The binder covers a surface made mostly of loops on the DUF1272 domain-containing protein from Mycobacterium. This surface joins a cysteine-rich region to a stretch near the C-terminus, and the binder, a nanobody, reaches it with all three CDRs and some framework.

Target sequence: MRPNCECCDVDLPPASTEPMICTYECTYCRRCIDGHLPGVCPNCGGNLCRRPIRPAVLLDRNPPSPQRIHAATPCPLR

Starting nanobody: QVQLVESGGGLVQPGGSLRLSCAASRSDVILAYMGWYRQAPGKERESVASHYRYGLIGYADSVKGRFTISRDNAKNTVYLQMNSLKPEDTAVYYCTTRELGRTSYSWGQGTQVTVSS

Backbone model:
Amino acid sequence: MRPNCECCDVDLPPASTEPMICTYECTYCRRCIDGHLPGVCPNCGGNLCRRPIRPAVLLDRNPPSPQRIHAATPCPLR
Amino acid sequence: QVQLVESGGGLVQPGGSLRLSCAASRSDVILAYMGWYRQAPGKERESVASHYRYGLIGYADSVKGRFTISRDNAKNTVYLQMNSLKPEDTAVYYCTTRELGRTSYSWGQGTQVTVSS
Repeated sequence: MRPNCECCDVDLPPASTEPMICTYECTYCRRCIDGHLPGVCPNCGGNLCRRPIRPAVLLDRNPPSPQRIHAATPCPLR
Repeated sequence: QVQLVESGGGLVQPGGSLRLSCAASRSDVILAYMGWYRQAPGKERESVASHYRYGLIGYADSVKGRFTISRDNAKNTVYLQMNSLKPEDTAVYYCTTRELGRTSYSWGQGTQVTVSS
């Protein structure tokens, strides 16, 4: 589980319903990816799905990755 | 880990053009994001342009309309066409990429671009 949108660097907490993910777990907020080709991952070309919610009781031992992935230039809403 | 090699830098007059290339050492890996950064002496490194594998192209405001990023996925190579160059474009230009499915970035050694009369 990744902590941020790869496009705009906004935080995506584990309980958020915003994140969209592909088969390689590239993670985007809905705003950024809705401005691209809907439902298509810009990295793998596959489909995007809503990120599953990790049950809160599992977070202490299974937190999100601390590794942030972000391209510094703005995503395609521009 | 993939190695990146930049080329195409040099000395050019204001208003001139240069084309930068960055080739990955391996063609057997799938690269996700590829991008260009630059760092001028005494300044922080800044993003210049980015190209996701399947579209999504971004530019810094300072280079929009003058620079064009493109990529050849079959060769794992990214290009930066730099037109209407200005003295403030003088910097070391670095390319960067991330292998699909990984979280770490690879960086090239940099290529010098100098714009002066």

Numbering is sequential along each chain, not by an antibody scheme. All structures and binding effects here are computed, not measured. Every change is in the binder, and each mutant is compared with the parent sequence, the best design up to that point.

## Mutant 1: positions 56 and 98

Leu56Ile/Arg98Trp alters CDR2 and CDR3. Leu56 lies against target His36, Pro42 and Pro76, while Arg98 forms a salt bridge with target Glu6, touches Ile69 and sits near the like-charged Arg2. The predicted affinity is severely compromised, and the parent stays. The mutant cannot be placed reliably. Tryptophan cannot form the salt bridge, a plausible cost, but either change could be responsible.

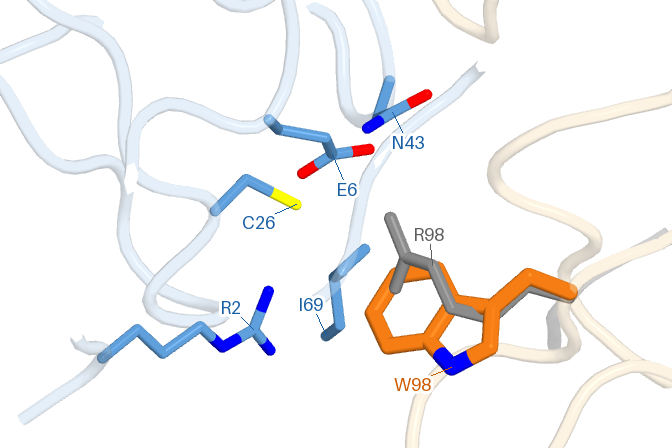
Arg98Trp, laid onto the parent's pose near target Arg2, Glu6 and Ile69, with the old side chain gray, the new one orange and target residues blue. Here and below, any dashes link polar atoms that lie close in one sampled model; the description keeps to bonds found in a majority of the models.

## Mutant 2: position 53

Arg53Met changes a CDR2 residue that touches target Asn43 and shares a backbone hydrogen bond with Pro42. With methionine, the binder is predicted to hold the target more loosely, so arginine stays. No dependable pose emerges. Methionine keeps much of the length, so the charge or polar tip may matter.

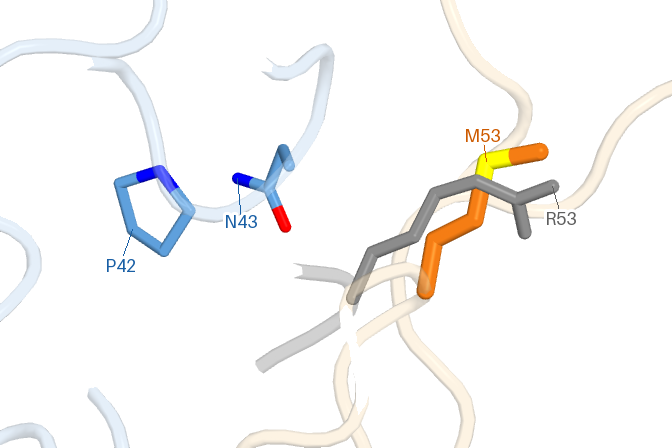
Arg53Met beside target Pro42 and Asn43.

## Mutant 3: position 53

Arg53Ser puts a small polar residue at the same site by target Pro42 and Asn43. The computed call is that binding is down, and the parent is kept. The pose is again uncertain. Both replacements remove a positive charge, though arginine's backbone bond does not explain why that should matter.

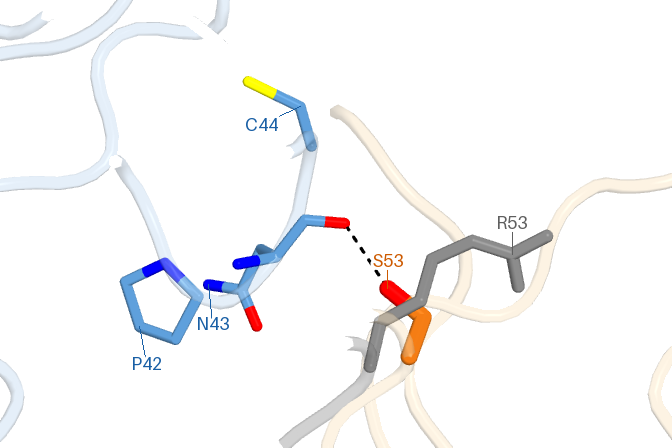
Arg53Ser with target Pro42, Asn43 and Cys44.

## Mutant 4: positions 32 and 56

Ala32Tyr/Leu56Val enlarges a CDR1 residue touching target Asn43 and shortens the leucine against target His36, Pro42 and Pro76. The interface is expected to weaken, and neither change is kept. Without a trustworthy pose, crowding by tyrosine cannot be distinguished from valine's shorter reach.

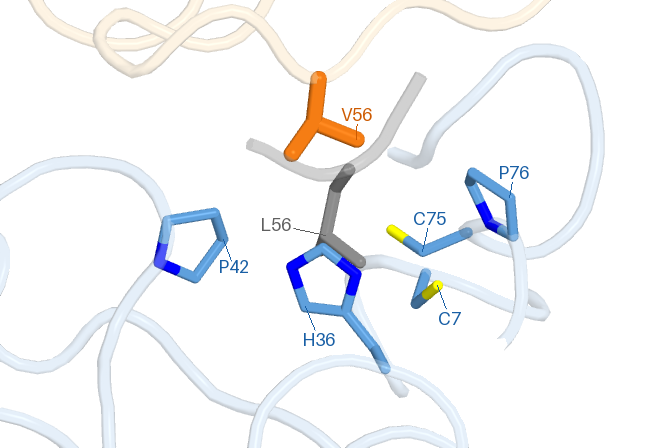
Leu56Val near target His36, Pro42 and Pro76.

## Mutant 5: position 32

Ala32Phe replaces the methyl group against target Asn43 with an aromatic side chain. Predicted affinity is essentially unaltered, so the parent stands. The ring reaches target Tyr24, Cys26, Asn43 and Cys44, and the pose shifts. Binder Tyr33 gains hydrogen bonds to target Asn43 and His70, but contacts with target Ala71, Ala72 and Pro76 are lost. The gains and losses appear to cancel.

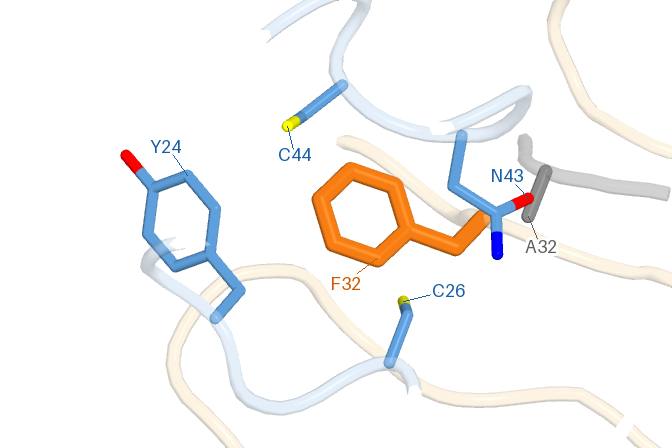
Ala32Phe among target Tyr24, Cys26, Asn43 and Cys44.

## Mutant 6: position 56

Leu56Met puts a flexible hydrophobic chain where leucine meets target His36, Pro42 and Pro76. The binder is modelled to bind about as before, and leucine stays. Methionine keeps His36 and Pro42 and trades Pro76 for Cys75, suggesting that either side chain covers this patch adequately.

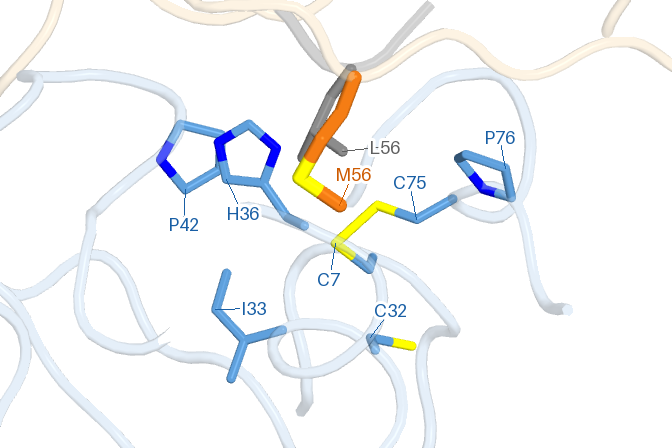
Leu56Met with target His36, Pro42, Cys75 and Pro76.

## Mutant 7: position 32

Ala32Leu adds aliphatic bulk at the contact with target Asn43. The predicted call is flat, and alanine is retained. Leucine still touches only Asn43. The pose shifts much as with phenylalanine: binder Tyr33 bonds to target Asn43 and His70 while contacts with Ala71 and Ala72 disappear. Bulk here seems to move the binder without net benefit.

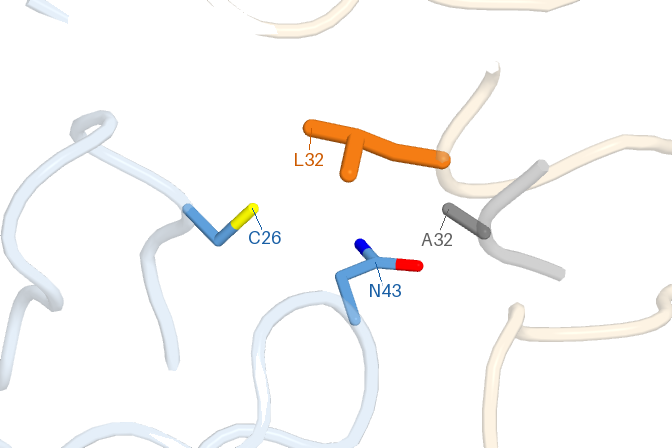
Ala32Leu beside target Cys26 and Asn43.

## Mutant 8: positions 33 and 52

Tyr33Ile/Tyr52Phe replaces two tyrosines. Tyr33, in CDR1, rests on target Ala71. Tyr52, in CDR2, touches target Glu6, Pro42 and Asn43 and hydrogen-bonds to the Glu6 backbone. The interface is predicted to strengthen, and this mutant becomes the parent.

Phe52 loses the hydrogen bond but keeps those neighbours and adds target Cys7, Tyr28, Ala71 and Cys75. Ile33 keeps Ala71 and bonds through its backbone to target Asn43. Binder Ser47 and Gly58 gain hydrogen bonds to target Ala72 and Thr73 respectively, while Leu56 trades target Pro76 for Cys75. Without its hydroxyl, the ring may settle better into a largely nonpolar pocket, although the credit cannot be divided between the changes.

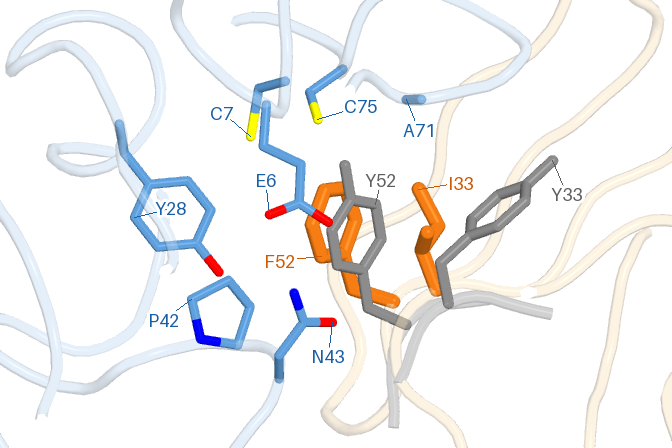
Tyr33Ile/Tyr52Phe with target Glu6, Cys7, Tyr28, Pro42, Asn43, Ala71 and Cys75.

## Mutant 9: position 52

Phe52Leu substitutes an aliphatic side chain for the ring in the pocket around target Cys7, Tyr28, Pro42 and Cys75. Computed affinity is compromised, so phenylalanine stays. Leucine touches only target Pro42 and Pro76, and binder Ile33 loses its bond to target Asn43. Hydrophobicity alone seems insufficient: the pocket probably needs the ring's size and flat shape.

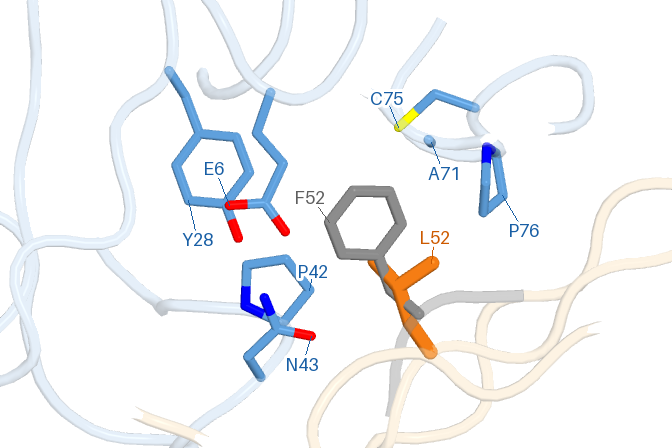
Phe52Leu near target Tyr28, Pro42, Asn43, Cys75 and Pro76.

## Mutant 10: positions 33 and 105

Ile33Asp/Tyr105Phe spans CDR1 and CDR3. Ile33 touches target Ala71 and bonds through its backbone to Asn43, while Tyr105 touches target Ile69 and bonds to the His70 backbone. With this pair, the binder is predicted to bind more tightly, making it the new parent.

Asp33 gives up Ala71 but keeps the backbone bond and adds a side-chain hydrogen bond to target Asn43. Phe105 keeps Ile69 without the His70 bond. Binder Arg53 also gains a backbone bond to target Asn43, while Phe52 loses touch with target Glu6. Better polar pairing around Asn43 is a likely reason, but neither change is tested alone.

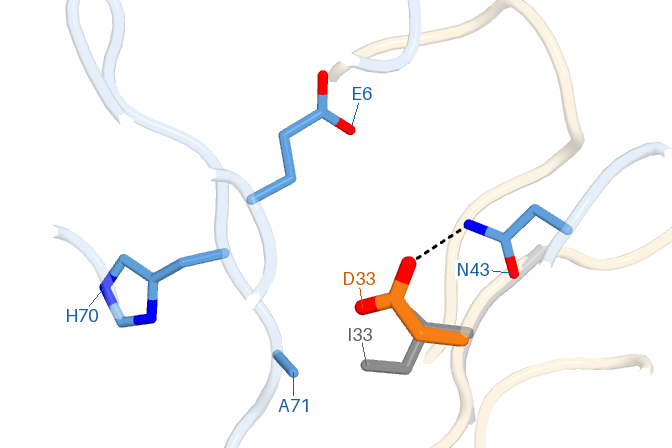
Ile33Asp near target Glu6, Asn43, His70 and Ala71.

## Mutant 11: positions 56 and 59

Leu56Thr/Tyr59Leu changes the leucine against target His36, Pro42 and Cys75, plus a CDR2 tyrosine that only grazes target Thr73. The modelled call is that binding is down, and the parent stays. Thr56 bonds to target His36 and touches Pro76 and Leu77 but leaves Pro42 and Cys75. Leu59 makes little contact, and binder Ser50 loses a backbone bond to target Thr73. The new polar bond may not repay the lost packing, though Leu59 could contribute.

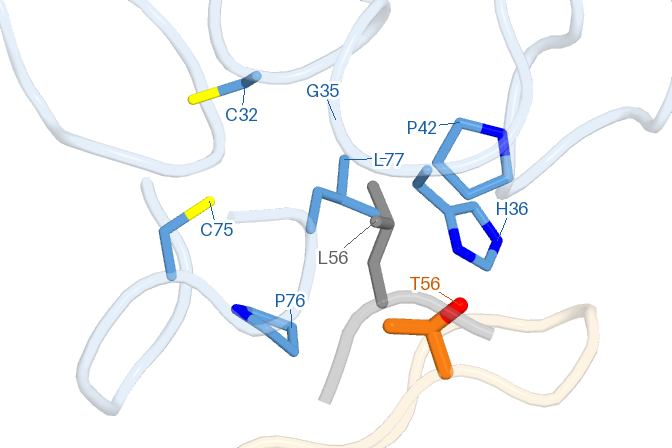
Leu56Thr with target His36, Pro42, Cys75, Pro76 and Leu77.

## Mutant 12: positions 32 and 52

Ala32Asn/Phe52Ile changes the alanine beside target Asn43 and the ring between target Cys7, Tyr28 and Pro42. The interface is expected to become much weaker, and both changes are dropped. No reliable pose is found. The leucine result makes loss of the ring a suspect, but Asn32 is not cleared.

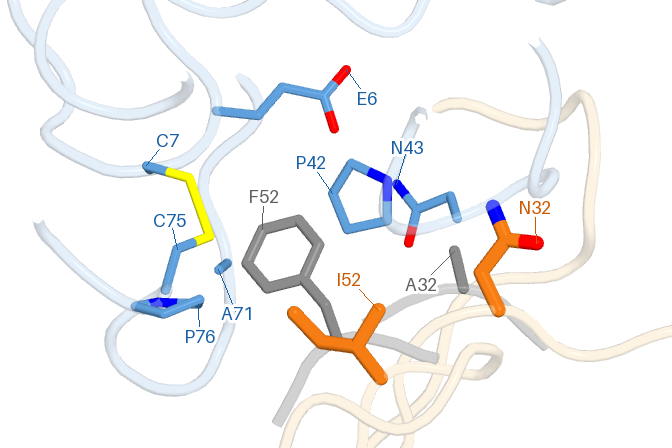
Ala32Asn/Phe52Ile near target Cys7, Pro42, Asn43 and Cys75.

## Mutant 13: position 59

Tyr59Ala trims the side chain that brushes target Thr73. Predicted affinity is improved, and this mutant becomes the parent. Ala59 makes a backbone hydrogen bond to Thr73, binder Asp33 now touches target Ala71, and Phe52 regains target Glu6. Removing bulk probably lets the two backbones approach, which the still sizeable Leu59 may not have allowed.

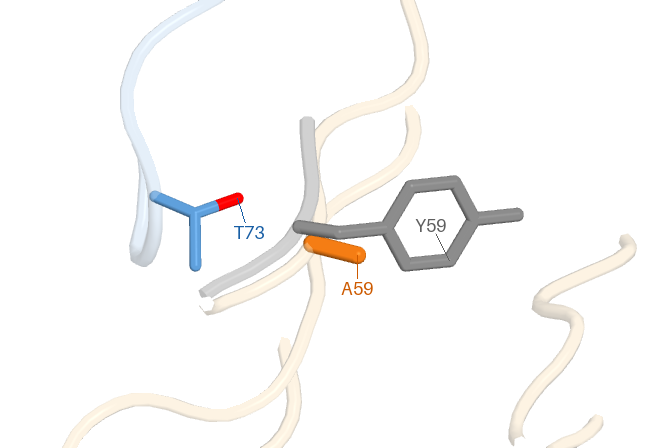
Tyr59Ala beside target Thr73.

## Mutant 14: positions 101 and 104

Gly101Ser/Ser104Glu alters CDR3, where Gly101 skims target Tyr24 and Ser104 has no lasting contact. The binder is predicted to bind much as before, so the parent stands. Ser101 rests against Tyr24, and Glu104 only brushes target Gln67. Both positions appear peripheral.

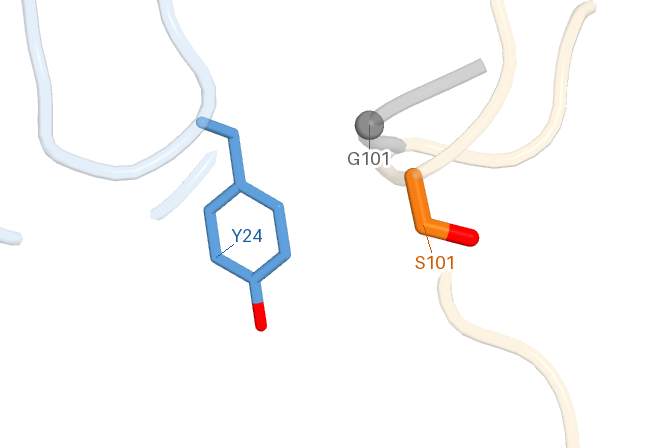
Gly101Ser beside target Tyr24.

## Mutant 15: positions 52 and 58

Phe52Leu/Gly58Pro replaces the pocket ring and a CDR2 glycine whose backbone bonds to target Thr73. The computed call is that binding is sharply down, and neither change is kept. Pro58 retains the bond and touches target Thr73, Pro74 and Pro76, but Leu52 reaches only target Pro42. Binder Asp33 loses its side-chain bond to target Asn43. The underfilled pocket likely costs again, and proline may add strain.

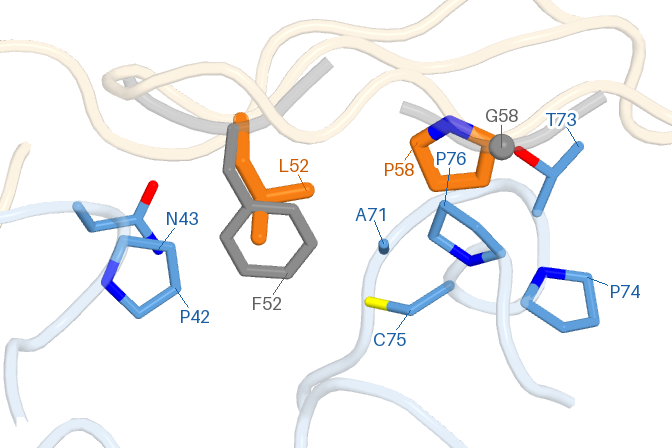
Phe52Leu/Gly58Pro with target Pro42, Thr73, Pro74 and Pro76.

## Mutant 16: positions 52 and 100

Phe52Ile/Leu100Ser changes the same ring and a CDR3 leucine lying against target Tyr24, Asn43 and Cys44. The modelled interface becomes far weaker, so the parent stays. Ile52 touches only target Pro42 and Pro76, and Ser100 swaps leucine's packing for a bond to the target Asn43 backbone. The pose shifts, and binder Asp33 loses its bonds to Asn43. Shrinking both hydrophobic side chains probably unseats the binder, in unknown shares.

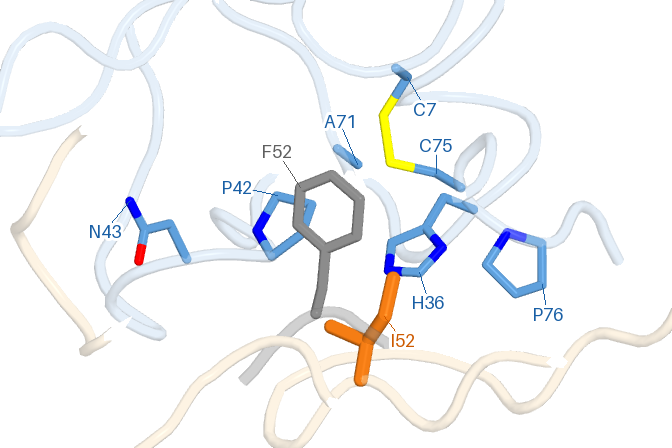
Phe52Ile near target Pro42, Asn43, Cys75 and Pro76.

## Mutant 17: positions 33 and 58

Asp33Thr/Gly58Ala changes the aspartate bonded to target Asn43, near the like-charged Glu6, and the glycine bonded to target Thr73. Predicted affinity is compromised, and the parent is retained. Thr33 removes the charge conflict and keeps the backbone bond, but lacks the side-chain bond to Asn43. Binder positions 50, 58 and 59 all lose hydrogen bonds to Thr73, suggesting that even a methyl at 58 disturbs the close fit. Either loss could explain the result.

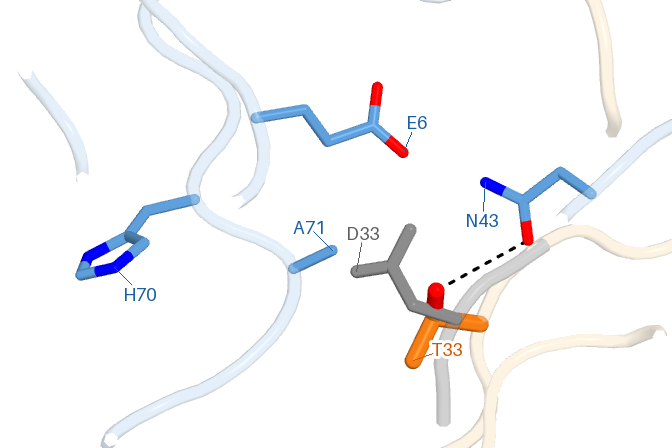
Asp33Thr near target Glu6, Asn43, His70 and Ala71.

## Mutant 18: positions 53 and 58

Arg53Leu/Gly58Leu replaces residues whose backbones bond to target Pro42 and Thr73, respectively. With both leucines, the binder is predicted to bind far more loosely, and they are discarded. Both bonds vanish, although Leu53 touches target Asn43, Leu58 touches target Thr73 and Cys75, and binder Ala49 and Ser50 form new bonds nearby. Earlier replacements of Arg53 also fared poorly, and bulk at 58 may compound the loss.

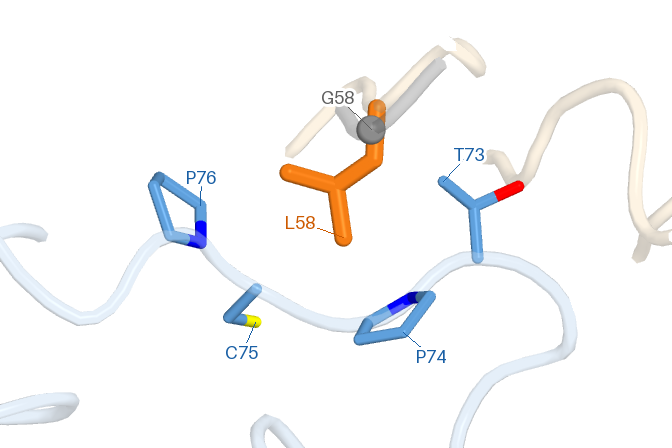
Gly58Leu with target Thr73, Pro74, Cys75 and Pro76.

## Mutant 19: position 56

Leu56Gly removes the side chain covering target His36, Pro42 and Cys75. The predicted call is that binding is down, so leucine stays. Glycine scarcely reaches His36, while binder Asp33 and Phe52 also lose contacts. Since methionine was tolerated, a substantial hydrophobic side chain here probably helps seat the surrounding residues.

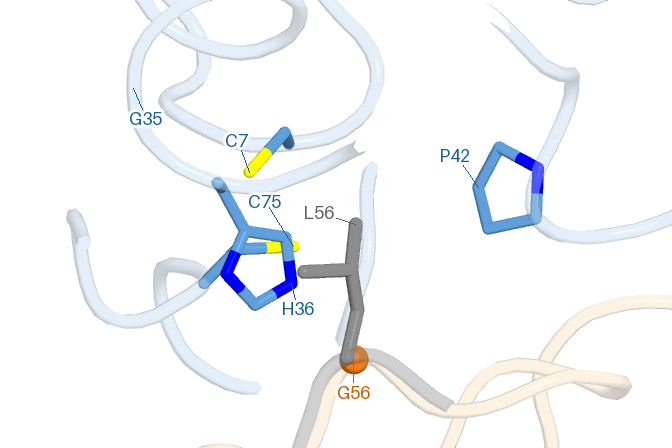
Leu56Gly near target His36, Pro42 and Cys75.

## What the target favors

The best design is mutant 13, which carries Tyr33Asp/Tyr52Phe/Tyr59Ala/Tyr105Phe relative to the start. Its predicted binding is far better than that of the starting nanobody, with moderate confidence in the modelled interface.

Final nanobody: QVQLVESGGGLVQPGGSLRLSCAASRSDVILADMGWYRQAPGKERESVASHFRYGLIGAADSVKGRFTISRDNAKNTVYLQMNSLKPEDTAVYYCTTRELGRTSFSWGQGTQVTVSS

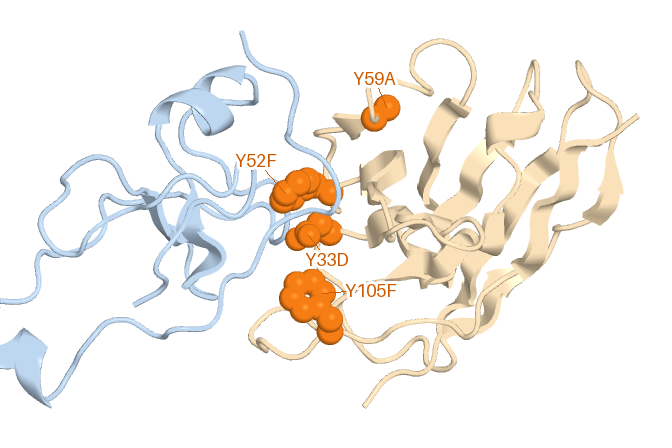
The final complex, with the target pale blue, the binder pale orange and side chains that differ from the start as orange spheres.

The predictions favor phenylalanine at binder position 52, filling the pocket formed by target Cys7, Tyr28, Pro42, Asn43, Ala71 and Cys75. They also favor leucine or methionine at 56, over target His36 and Pro42. Binder Arg53 and Tyr54 hold target Pro42 through their backbones, and every mutant lacking Arg53 fares worse.

Polar pairing centres on target Asn43 and Thr73. Aspartate at binder position 33 suits Asn43 despite the nearby Glu6, while Ser50, Gly58 and a small residue at 59 bond closely to Thr73. In CDR3, Arg98 pairs with target Glu6 and Leu100 covers target Tyr24 and Cys44. Support for Asp33, Gly58, Arg98, Leu100 and Phe105 comes only from paired changes and is less certain.

Extra bulk at binder position 32 and the changes tried at 101 and 104 bring no predicted gain. The predictions argue against aliphatic replacements at 52, loss of Arg53, short side chains at 56, and bulk at 58 or 59 where the binder backbone meets target Thr73.